An antibody Fv against a tail fiber protein

Our starting design is an antibody Fv, modelled with loops from both of its chains lying across the strands and adjoining turns of a tail fiber protein. Nothing here has been made or assayed, so every structure and every effect on binding is a prediction.

The target sequence: MIERENVNVMVELGDRVKVDNPVDLQLKLNQLGQRLVDRLPTGYNVKLVRDGQFSFLLGIISQRGIVEQQFGIQWNPVSKFVTWAGVL

The starting design, numbered sequentially along each chain: VH: QVQLQQSGDDLVKPGASVKLSCKASGYTFTDSPMDWIKQRPGQGLEWIGRIYPSNGETYYNEIFKGKATLTVDISSSTAYIQLSSLSSEDSAVYFCARGGKGSTYLQYWGQGTSVTVSS VL: DIQMTQSPASLSASVGETVTITCRTSGDIRNYLAWYQQKQGKSPQLLVYNAKNLADGVPSRFSGSGSVTQYTLKISSLQPEDFGNYYCQHYTLLSSTFGGGTKVEIK

Backbone model:
């Protein structure tokens, strides 16, 4: 089970992601997902699902395939930063 | 106003297939996932699956794999479920439901379509 | 997969009573749980999401609580329109699971 303190650190790092051009949004968030995988225990993975034009769902998946945590991610077209929504 | 308008009730023969529709309005169709839920008479709710219209990805309850196929038509803002090889166990009300913003709890529900498989 | 056990299967109560409905899970679901009300012959309606957040337009007599593997829906001061079926739901980006339901009947 992922500890809540580790999740908070990952979210804070994600909150600093800037995407200037929306055509790069998927690529930049895929790269964020890889950086998060690198901070997770061995066998954990991250699933990114685009659920809207500027929104995504991100799941943290255990070695057994269980979604242990998930977040909504929203890109702000004015500030150009992503923000996290959902349960922490 | 978000609305999910489902197709009319069907009476079908065993072994046939049926395709039910769910027309969405009042929001951008590609901005939310769409779920399908089964409810047999006098029974509880059973999750069938989900489709993400933004990229076409689908996820199914294992027991409905091979039974249900979820699709969308983005140009008409319509989600579909096709049920194959119908039997009496498939007689039920089928709901479509849209996820809430940034999540997959089910904020808006269609009125349901009743499918009756005749003997 | 996460298994959901909802209890009781049914209950009888009078107008003005307070009732609670419980959903237990086979593992920690981190508050990704919603509650729905379904009246006879109607579609379900969202009451609570993320375990504790009241959906828009839902009366304040409804409340959700709990964490980890045990979640409750509380209905304070039951009204005639509150009789019906209630369902919990665990949801993720990949799947959903409903509890078995609770029928709330007038005594």
């Amino acid at each position: 089970m992922i500890e809540r303190e580790n999740v908070n650190v990952m979210v804070e790092l994600g909150d600093r992601v800037k995407v200037d051009n929306p055509v790069d949004l998927q690529l930049k968030l895929n790269q964020l997902g890889q950086r998060l995988v690198d901070r997770l225990p061995t066998g954990y993975n991250v699933k990114l699902v685009r659920d809207g034009q500027f929104s995504f769902l991100l799941g943290i998946i255990s070695q057994r395939g269980i979604v242990e945590q998930q977040f909504g991610i929203q890109w702000n077209p004015v500030s150009k930063f992503v923000t996290w929504a959902g349960v922490l | 106003q978000v609305q999910l308008q489902q197709s009319g009730d069907d009476l079908v023969k065993p072994g046939a297939s049926v395709k039910l529709s769910c027309k969405a309005s009042g929001y951008t169709f590609t901005d939310s996932p769409m779920d399908w839920i089964k409810q047999r008479p006098g029974q509880g709710l059973e999750w069938i699956g989900r489709i993400y219209p933004s990229n076409g990805e689908t996820y199914y309850n294992e027991i409905f794999k091979g039974k249900a196929t979820l699709t969308v038509d983005i140009s008409s803002s319509t989600a579909y479920i096709q049920l194959s090889s119908l039997s009496s166990e498939d007689s039920a009300v089928y709901f479509c439901a849209r996820g809430g913003k940034g999540s997959t709890y089910l904020q808006y529900w269609g009125q349901g379509t009743s499918v009756t498989v005749s003997s | 997969d996460i298994q959901m056990t909802q209890s009781p299967a049914s209950l009888s109560a009078s107008v003005g009573e307070t009732v609670t409905i419980t959903c237990r899970t086979s593992g920690d679901i981190r508050n990704y749980l919603a509650w729905y009300q379904q009246k006879q012959g109607k579609s379900p309606q969202l009451l609570v999401y993320n375990a504790k957040n009241l959906a828009d337009g839902v009366p304040s007599r409804f409340s959700g609580s709990g964490s980890v593997t045990q979640y409750t829906l509380k209905i304070s001061s039951l009204q005639p329109e509150d009789f019906g079926n209630y369902y919990c739901q665990h949801y993720t980006l990949l799947s959903s699971t409903f509890g078995g339901g609770t029928k709330v009947e007038i005594k």

Light-chain Leu93 rests among target Lys47, Val49, Leu57, Leu58, Gly59 and Val67, and its backbone hydrogen-bonds to target Gln70. Light-chain Arg30 and Tyr32 hydrogen-bond around target Glu68 to Gln70. Heavy-chain Asp31, Ser32 and Ser54 hold the target's turn from Arg50 to Gln53, while heavy-chain Glu57 forms a salt bridge with target Lys47. This design is our first lead.

1. We begin with heavy-chain serine 103 to arginine and light-chain leucine 93 to tyrosine. The serine grazes target Leu57 and Gln70, and the leucine fills the site around target Val49 and Leu57. The candidate is far less likely to bind, by the model. It has no reliable placement, so we can only suspect that tyrosine crowds the leucine's site or that arginine's charge suits its surroundings poorly.

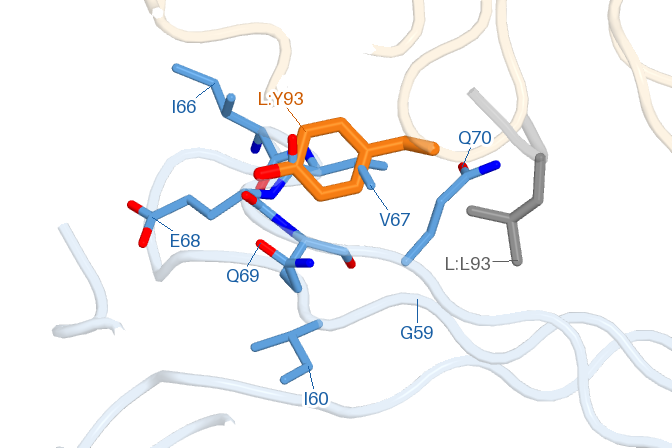
Light-chain leucine 93 to tyrosine, laid onto the earlier pose near target Gly59, Val67 and Gln70, with the old side chain gray, the new one orange and target residues blue. The close-ups each come from a single predicted structure, whose polar contacts are dashed; some don't hold up in repeat predictions, and the text doesn't count them.

2. Next come light-chain asparagine 31 to glycine and tyrosine 32 to phenylalanine. The asparagine has no stable contact, while the tyrosine packs and hydrogen-bonds at target Gln69 and Gln70. Predicted affinity is higher, and this becomes the current lead. Phe32 lies against target Gln70 and Val87, Gly31 brushes Val87, and light-chain Tyr91 gains a backbone hydrogen bond to Gln70. Dropping the hydroxyl may free the ring to settle on a less polar surface, though the glycine could contribute too.

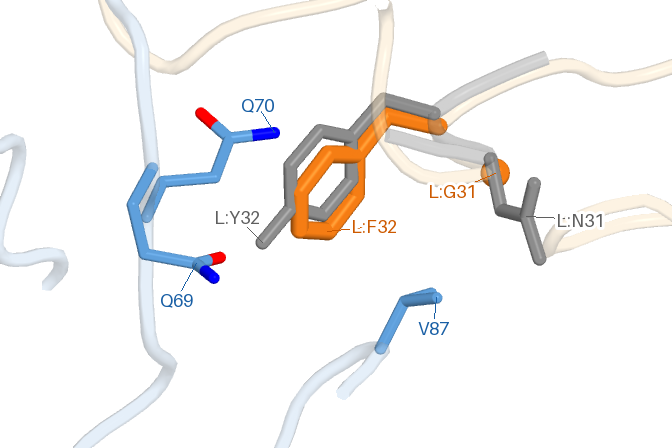
Light-chain tyrosine 32 to phenylalanine and asparagine 31 to glycine, with target Gln69, Gln70 and Val87.

3. In the heavy chain, we take lysine 101 to arginine and serine 103 to phenylalanine. The lysine makes no lasting contact, and the serine only skims target Asp51 and Leu57. This candidate is predicted to bind more tightly, so both substitutions join the current lead. Phe103 spreads over target Leu57, Gln70, Phe71, Gly72 and Gly86, and light-chain Phe32 and Asn50 shift from target Val87 to Leu88. Glycines leave room for a flat ring, a plausible source of the gain. Arg101 still has no steady partner, but its effect is not separated out.

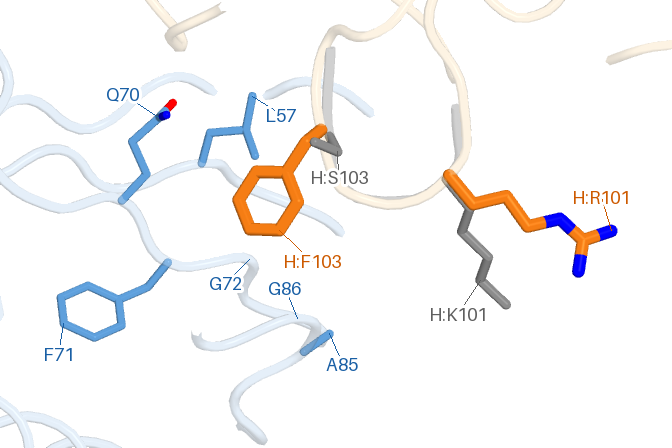
Heavy-chain serine 103 to phenylalanine and lysine 101 to arginine, with target Leu57, Gln70, Phe71, Gly72 and Gly86.

4. Now consider heavy-chain tyrosine 52 to tryptophan with light-chain glycine 31 to serine. The tyrosine rests on target Val49 and Asp51, and the glycine just reaches target Leu88. The modelled interaction gets much weaker. Trp52 exchanges Asp51 for target Leu57, Ser31 meets target Val87, and heavy-chain Asp31 and Ser32 lose their hydrogen bonds to the target's turn. The larger ring may be prying that region apart.

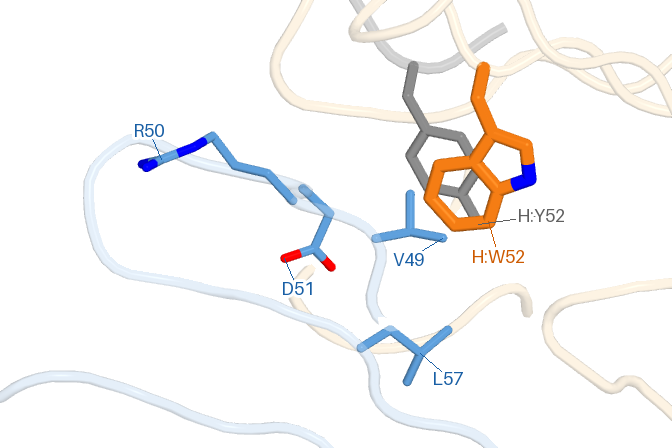
Heavy-chain tyrosine 52 to tryptophan, with target Val49, Arg50, Asp51 and Leu57.

5. Here we pair heavy-chain phenylalanine 103 to threonine with light-chain threonine 92 to methionine. The ring covers the patch around target Phe71, and Thr92 sits against target Val67. The pair is predicted to be severely damaging, and no dependable complex emerges. Threonine is probably too small to replace the ring, and methionine may be too long for its place.

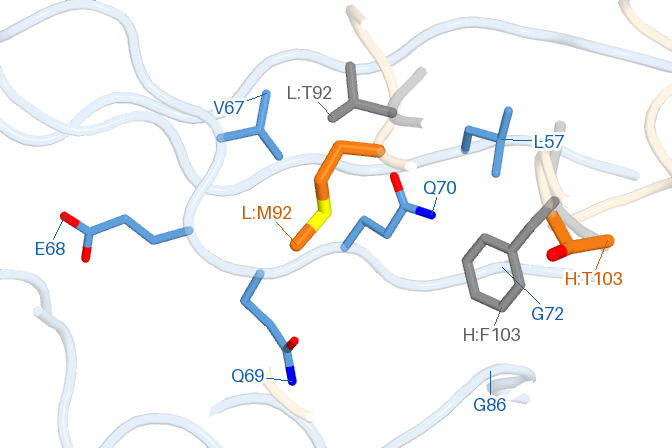
Heavy-chain phenylalanine 103 to threonine and light-chain threonine 92 to methionine, with target Leu57, Val67, Gln70 and Gly86.

6. This candidate takes heavy-chain phenylalanine 103 to leucine and light-chain phenylalanine 32 back to tyrosine. Both rings touch target Gln70, the first also covering the Phe71 patch and the second target Leu88. Predicted affinity is much lower. Leu103 keeps only Gln70. Tyr32 recovers its hydrogen bonds, but light-chain Arg30 now lies near the like charge of target Arg4. The restored bonds apparently cannot offset that repulsion and the lost packing.

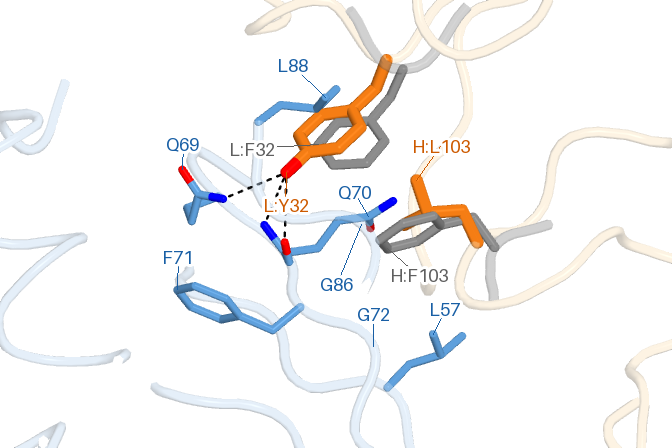
Heavy-chain phenylalanine 103 to leucine and light-chain phenylalanine 32 to tyrosine, with target Gln69, Gln70, Phe71 and Leu88.

7. We try heavy-chain phenylalanine 103 to arginine alongside light-chain leucine 93 to phenylalanine. The original residues both pack against target Leu57 and Gln70. By the model, binding is far less likely. With no trustworthy pose to inspect, we can only infer that a charge on one nonpolar patch and extra bulk on the other fit badly.

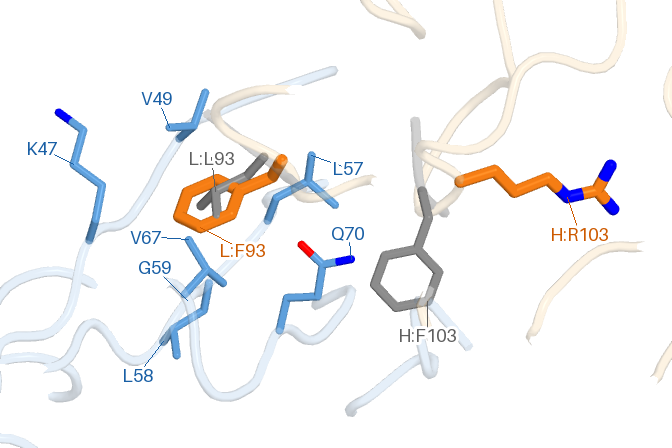
Light-chain leucine 93 to phenylalanine and heavy-chain phenylalanine 103 to arginine, with target Val49, Leu57, Val67 and Gln70.

8. Take heavy-chain serine 54 to alanine and threonine 104 to asparagine. The serine hydrogen-bonds to the backbone of target Arg50, and the threonine brushes target Leu57. The candidate is predicted to bind more weakly. Ala54 packs along target Arg50 to Gly52, and heavy-chain Asn55 takes over the backbone bond. Asn104 remains marginal, while heavy-chain Phe103 loses target Gly72. Losing the hydroxyl may matter, but these contacts offer no clear explanation.

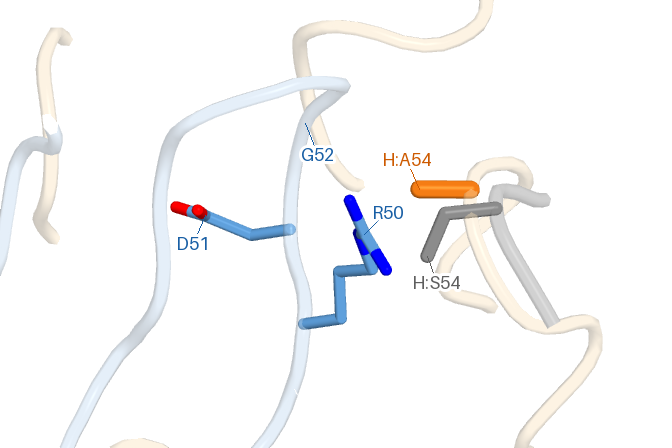
Heavy-chain serine 54 to alanine, with target Arg50, Asp51 and Gly52.

9. In the light chain, we change phenylalanine 32 to methionine and leucine 93 to tyrosine. The ring lies on target Gln70 and Leu88, and the leucine occupies its site by target Val49. The candidate is much less likely to bind, by the model, and finds no convincing orientation. Tyr93 recurs here with a different partner, which strengthens the suspicion of crowding without clearing the methionine.

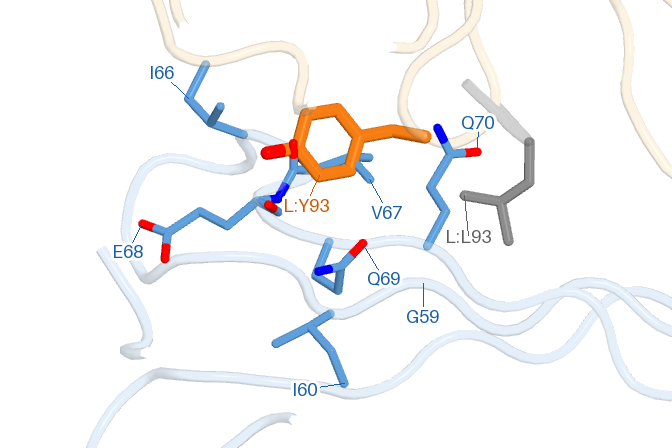
Light-chain leucine 93 to tyrosine, laid onto the earlier pose near target Gly59, Ile60, Val67 and Gln70.

10. Next we combine heavy-chain threonine 30 to serine with light-chain leucine 93 to phenylalanine. The threonine skims target Asp51 and Gly52, and the leucine reaches target Leu58 and its neighbors. Predicted affinity is sharply lower. Ser30 skims the same residues, and Phe93 keeps the leucine's partners except Leu58. However, heavy-chain Asp31 and Ser32 lose their hydrogen bonds to the turn. The ring may sit too high and tilt the Fv, although the serine is right beside the lost bonds.

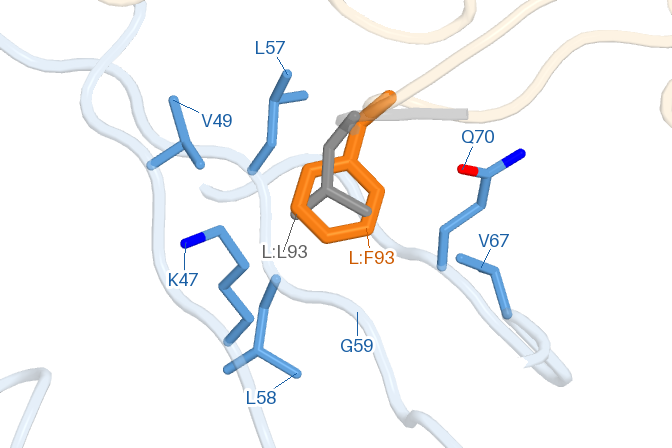
Light-chain leucine 93 to phenylalanine, with target Val49, Leu57, Leu58, Gly59 and Val67.

11. We turn to heavy-chain tyrosine 59 to serine and light-chain threonine 92 to arginine. The tyrosine lightly touches target Lys47 and Val49, and the threonine meets target Val67. These substitutions are predicted to be highly damaging, and the model cannot place the Fv with confidence. As with methionine earlier, a long side chain at position 92 may lack room.

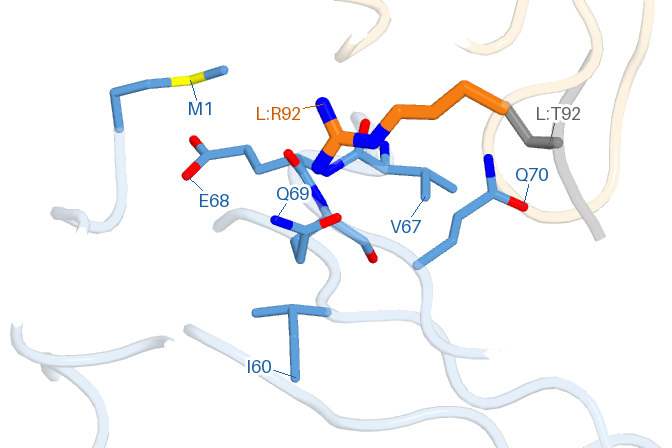
Light-chain threonine 92 to arginine, laid onto the earlier pose near target Met1, Val67, Glu68 and Gln70.

12. Now we have light-chain glycine 31 to leucine and tyrosine 91 to arginine. The glycine grazes target Leu88, and the tyrosine holds target Gln70 through its backbone. The modelled interaction gets far weaker. Arg91 keeps that bond, and Leu31 finds no steady partner. Light-chain Phe32 and Asn50 lose Leu88, and heavy-chain Phe103 loses target Gly86. The effect looks indirect, perhaps through reshaped loops.

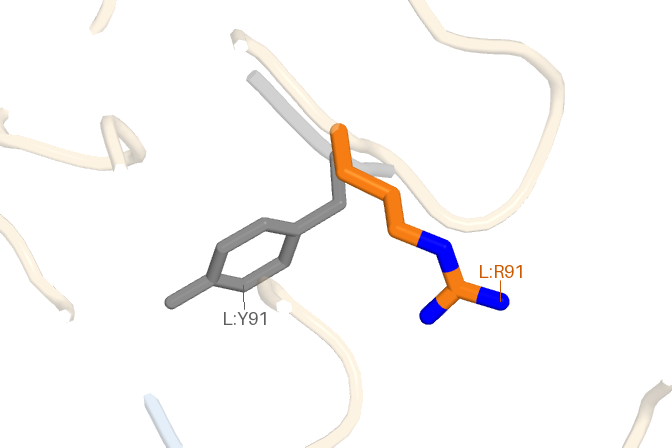
Light-chain tyrosine 91 to arginine, with no target residue close enough to be drawn.

13. This candidate has heavy-chain serine 32 to glycine and light-chain leucine 94 to valine. The serine shares a backbone hydrogen bond with target Asp51, and the leucine packs against target Val67. Predicted affinity is lower. Gly32 preserves the bond, but Val94 hardly reaches Val67, and heavy-chain Asp31 and Ser54 lose their hydrogen bonds to the turn. A more flexible loop and a shorter side chain could each loosen the fit.

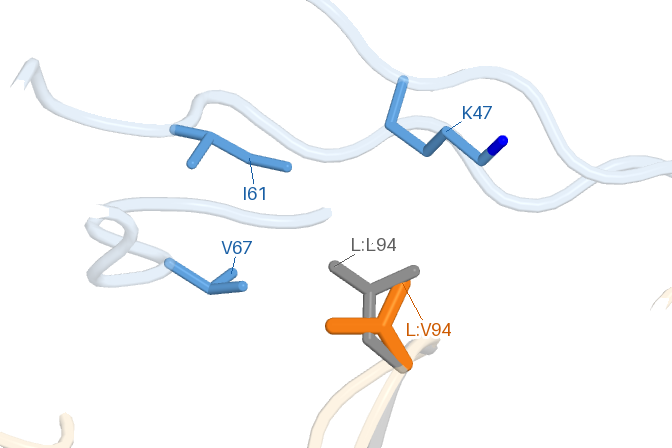
Light-chain leucine 94 to valine, with target Lys47, Ile61 and Val67.

14. Consider light-chain arginine 30 to valine with threonine 92 to serine. The arginine hydrogen-bonds to the backbones of target Ile2 and Glu68, and the threonine rests on target Val67. The candidate is predicted to bind much more weakly. Ser92 keeps its contact, but Val30 cannot make those bonds, and heavy-chain Phe103 slips off target Leu57, Gln70 and Phe71. The arginine may help hold the whole Fv in register.

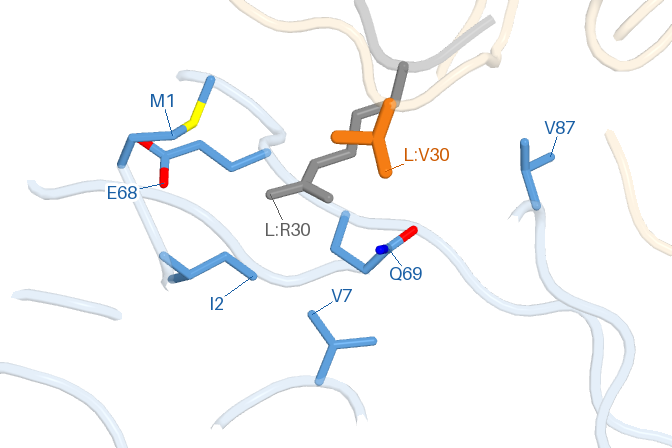
Light-chain arginine 30 to valine, with target Ile2, Glu68, Gln69 and Val87.

15. Here the substitutions are heavy-chain phenylalanine 103 to tyrosine and light-chain asparagine 50 to proline. The ring covers the patch by target Phe71, and the asparagine touches target Leu88. The modelled interaction gets substantially weaker. Tyr103 merely brushes target Ala85, and Pro50 has no stable contact. The patch may have no place for a hydroxyl, or proline may distort the neighboring loops.

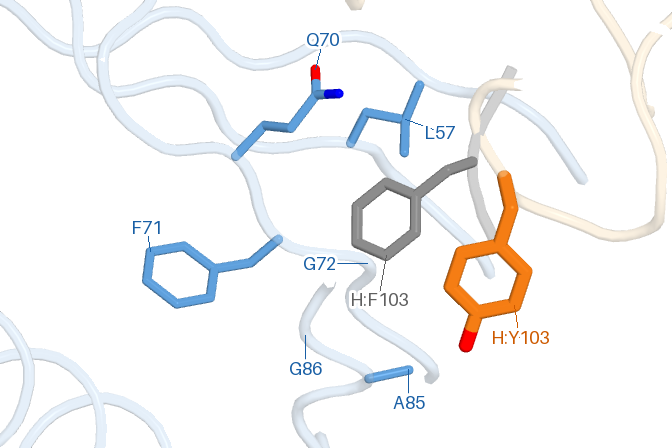
Heavy-chain phenylalanine 103 to tyrosine, with target Leu57, Phe71, Gly72, Ala85 and Gly86.

16. We change light-chain leucine 93 to aspartate and leucine 94 to tyrosine. Both leucines touch target Val67, with Leu93 also reaching target Val49 and Leu57. By the model, this candidate is far less likely to bind, and its placement is uncertain. Aspartate is close to leucine in size, but burying its charge among nonpolar residues is probably costly. The tyrosine's share is unknown.

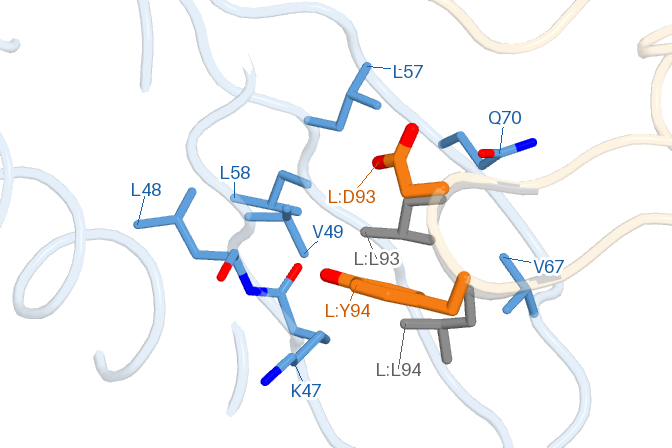
Light-chain leucine 93 to aspartate and leucine 94 to tyrosine, laid onto the earlier pose near target Lys47, Val49, Leu57 and Val67.

17. Next are light-chain asparagine 50 to methionine and leucine 93 to tryptophan. The asparagine lies against target Leu88, and the leucine nestles by target Leu57 to Gly59. The combination is predicted to be very damaging, leaving no credible pose. Every aromatic tried at position 93 accompanies a large predicted loss, which suggests a site with little spare room.

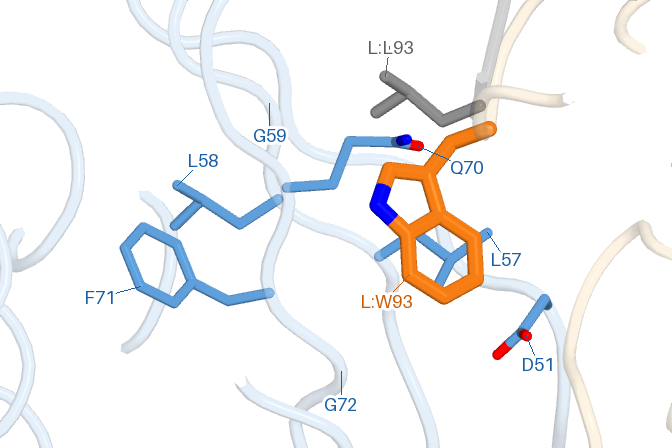
Light-chain leucine 93 to tryptophan, laid onto the earlier pose near target Leu57, Leu58, Gly59 and Gln70.

18. We take heavy-chain serine 54 to tyrosine and glycine 102 to leucine. The serine packs on target Arg50 and hydrogen-bonds to its backbone, while the glycine just touches target Leu57. The modelled interaction gets stronger, making this the current lead. Tyr54 hydrogen-bonds to Arg50 and extends over target Gly52 and Gln53. Leu102 covers target Ala85 and Gly86, though heavy-chain Phe103 gives up target Gly72. Both larger side chains appear to use open surface, and either could account for the gain.

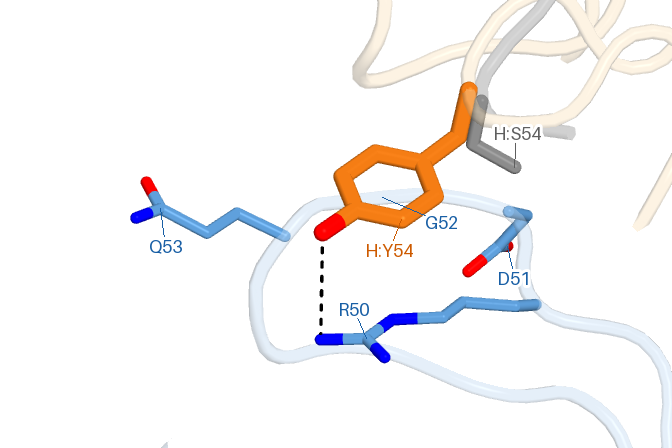
Heavy-chain serine 54 to tyrosine, with target Arg50, Asp51, Gly52 and Gln53.

That candidate is the best overall. It carries light-chain Gly31 and Phe32 with heavy-chain Tyr54, Arg101, Leu102 and Phe103. It is predicted to bind far more tightly than the starting design, and the model is confident about its interface.

The final design: VH: QVQLQQSGDDLVKPGASVKLSCKASGYTFTDSPMDWIKQRPGQGLEWIGRIYPYNGETYYNEIFKGKATLTVDISSSTAYIQLSSLSSEDSAVYFCARGGRLFTYLQYWGQGTSVTVSS VL: DIQMTQSPASLSASVGETVTITCRTSGDIRGFLAWYQQKQGKSPQLLVYNAKNLADGVPSRFSGSGSVTQYTLKISSLQPEDFGNYYCQHYTLLSSTFGGGTKVEIK

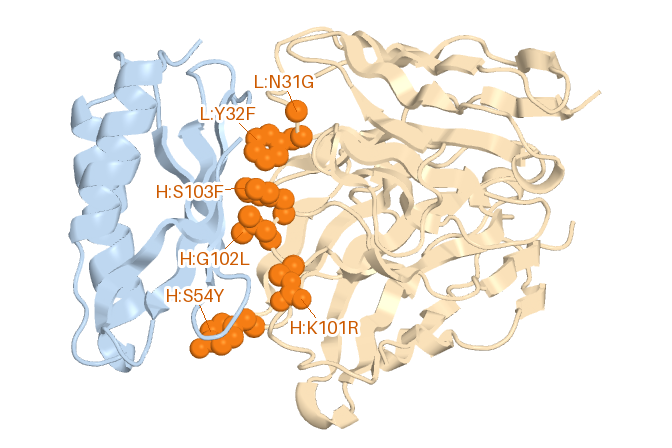
The whole final complex, with the target pale blue, the binder pale orange and the side chains that differ from the start as orange spheres.

So what does this target want? Since substitutions come in pairs, each preference is an inference. At the center, the predictions favor leucine at light-chain 93, fitted among target Val49, Leu57 and Val67, and phenylalanine at heavy-chain 103, lying by target Gln70, Phe71 and Gly86. They favor nonpolar cover toward the target's C-terminus from heavy-chain Leu102 and light-chain Phe32, with glycine at light-chain 31. Beside target Val67, they keep a compact threonine at light-chain 92 and leucine at 94.

At the edges, the predictions favor light-chain Arg30 reaching the target backbone, and heavy-chain Tyr52 and Tyr54 along the Arg50 to Gln53 turn. The hydrogen bonds of heavy-chain Asp31 and Ser32 persist in the best design, as does the salt bridge from heavy-chain Glu57 to target Lys47. The predictions disfavor aromatics or charge at light-chain 93, long side chains at light-chain 92, and smaller or more polar residues at heavy-chain 103. Added bulk looks most promising where a small residue faces open target surface, and risky where the fit is already close.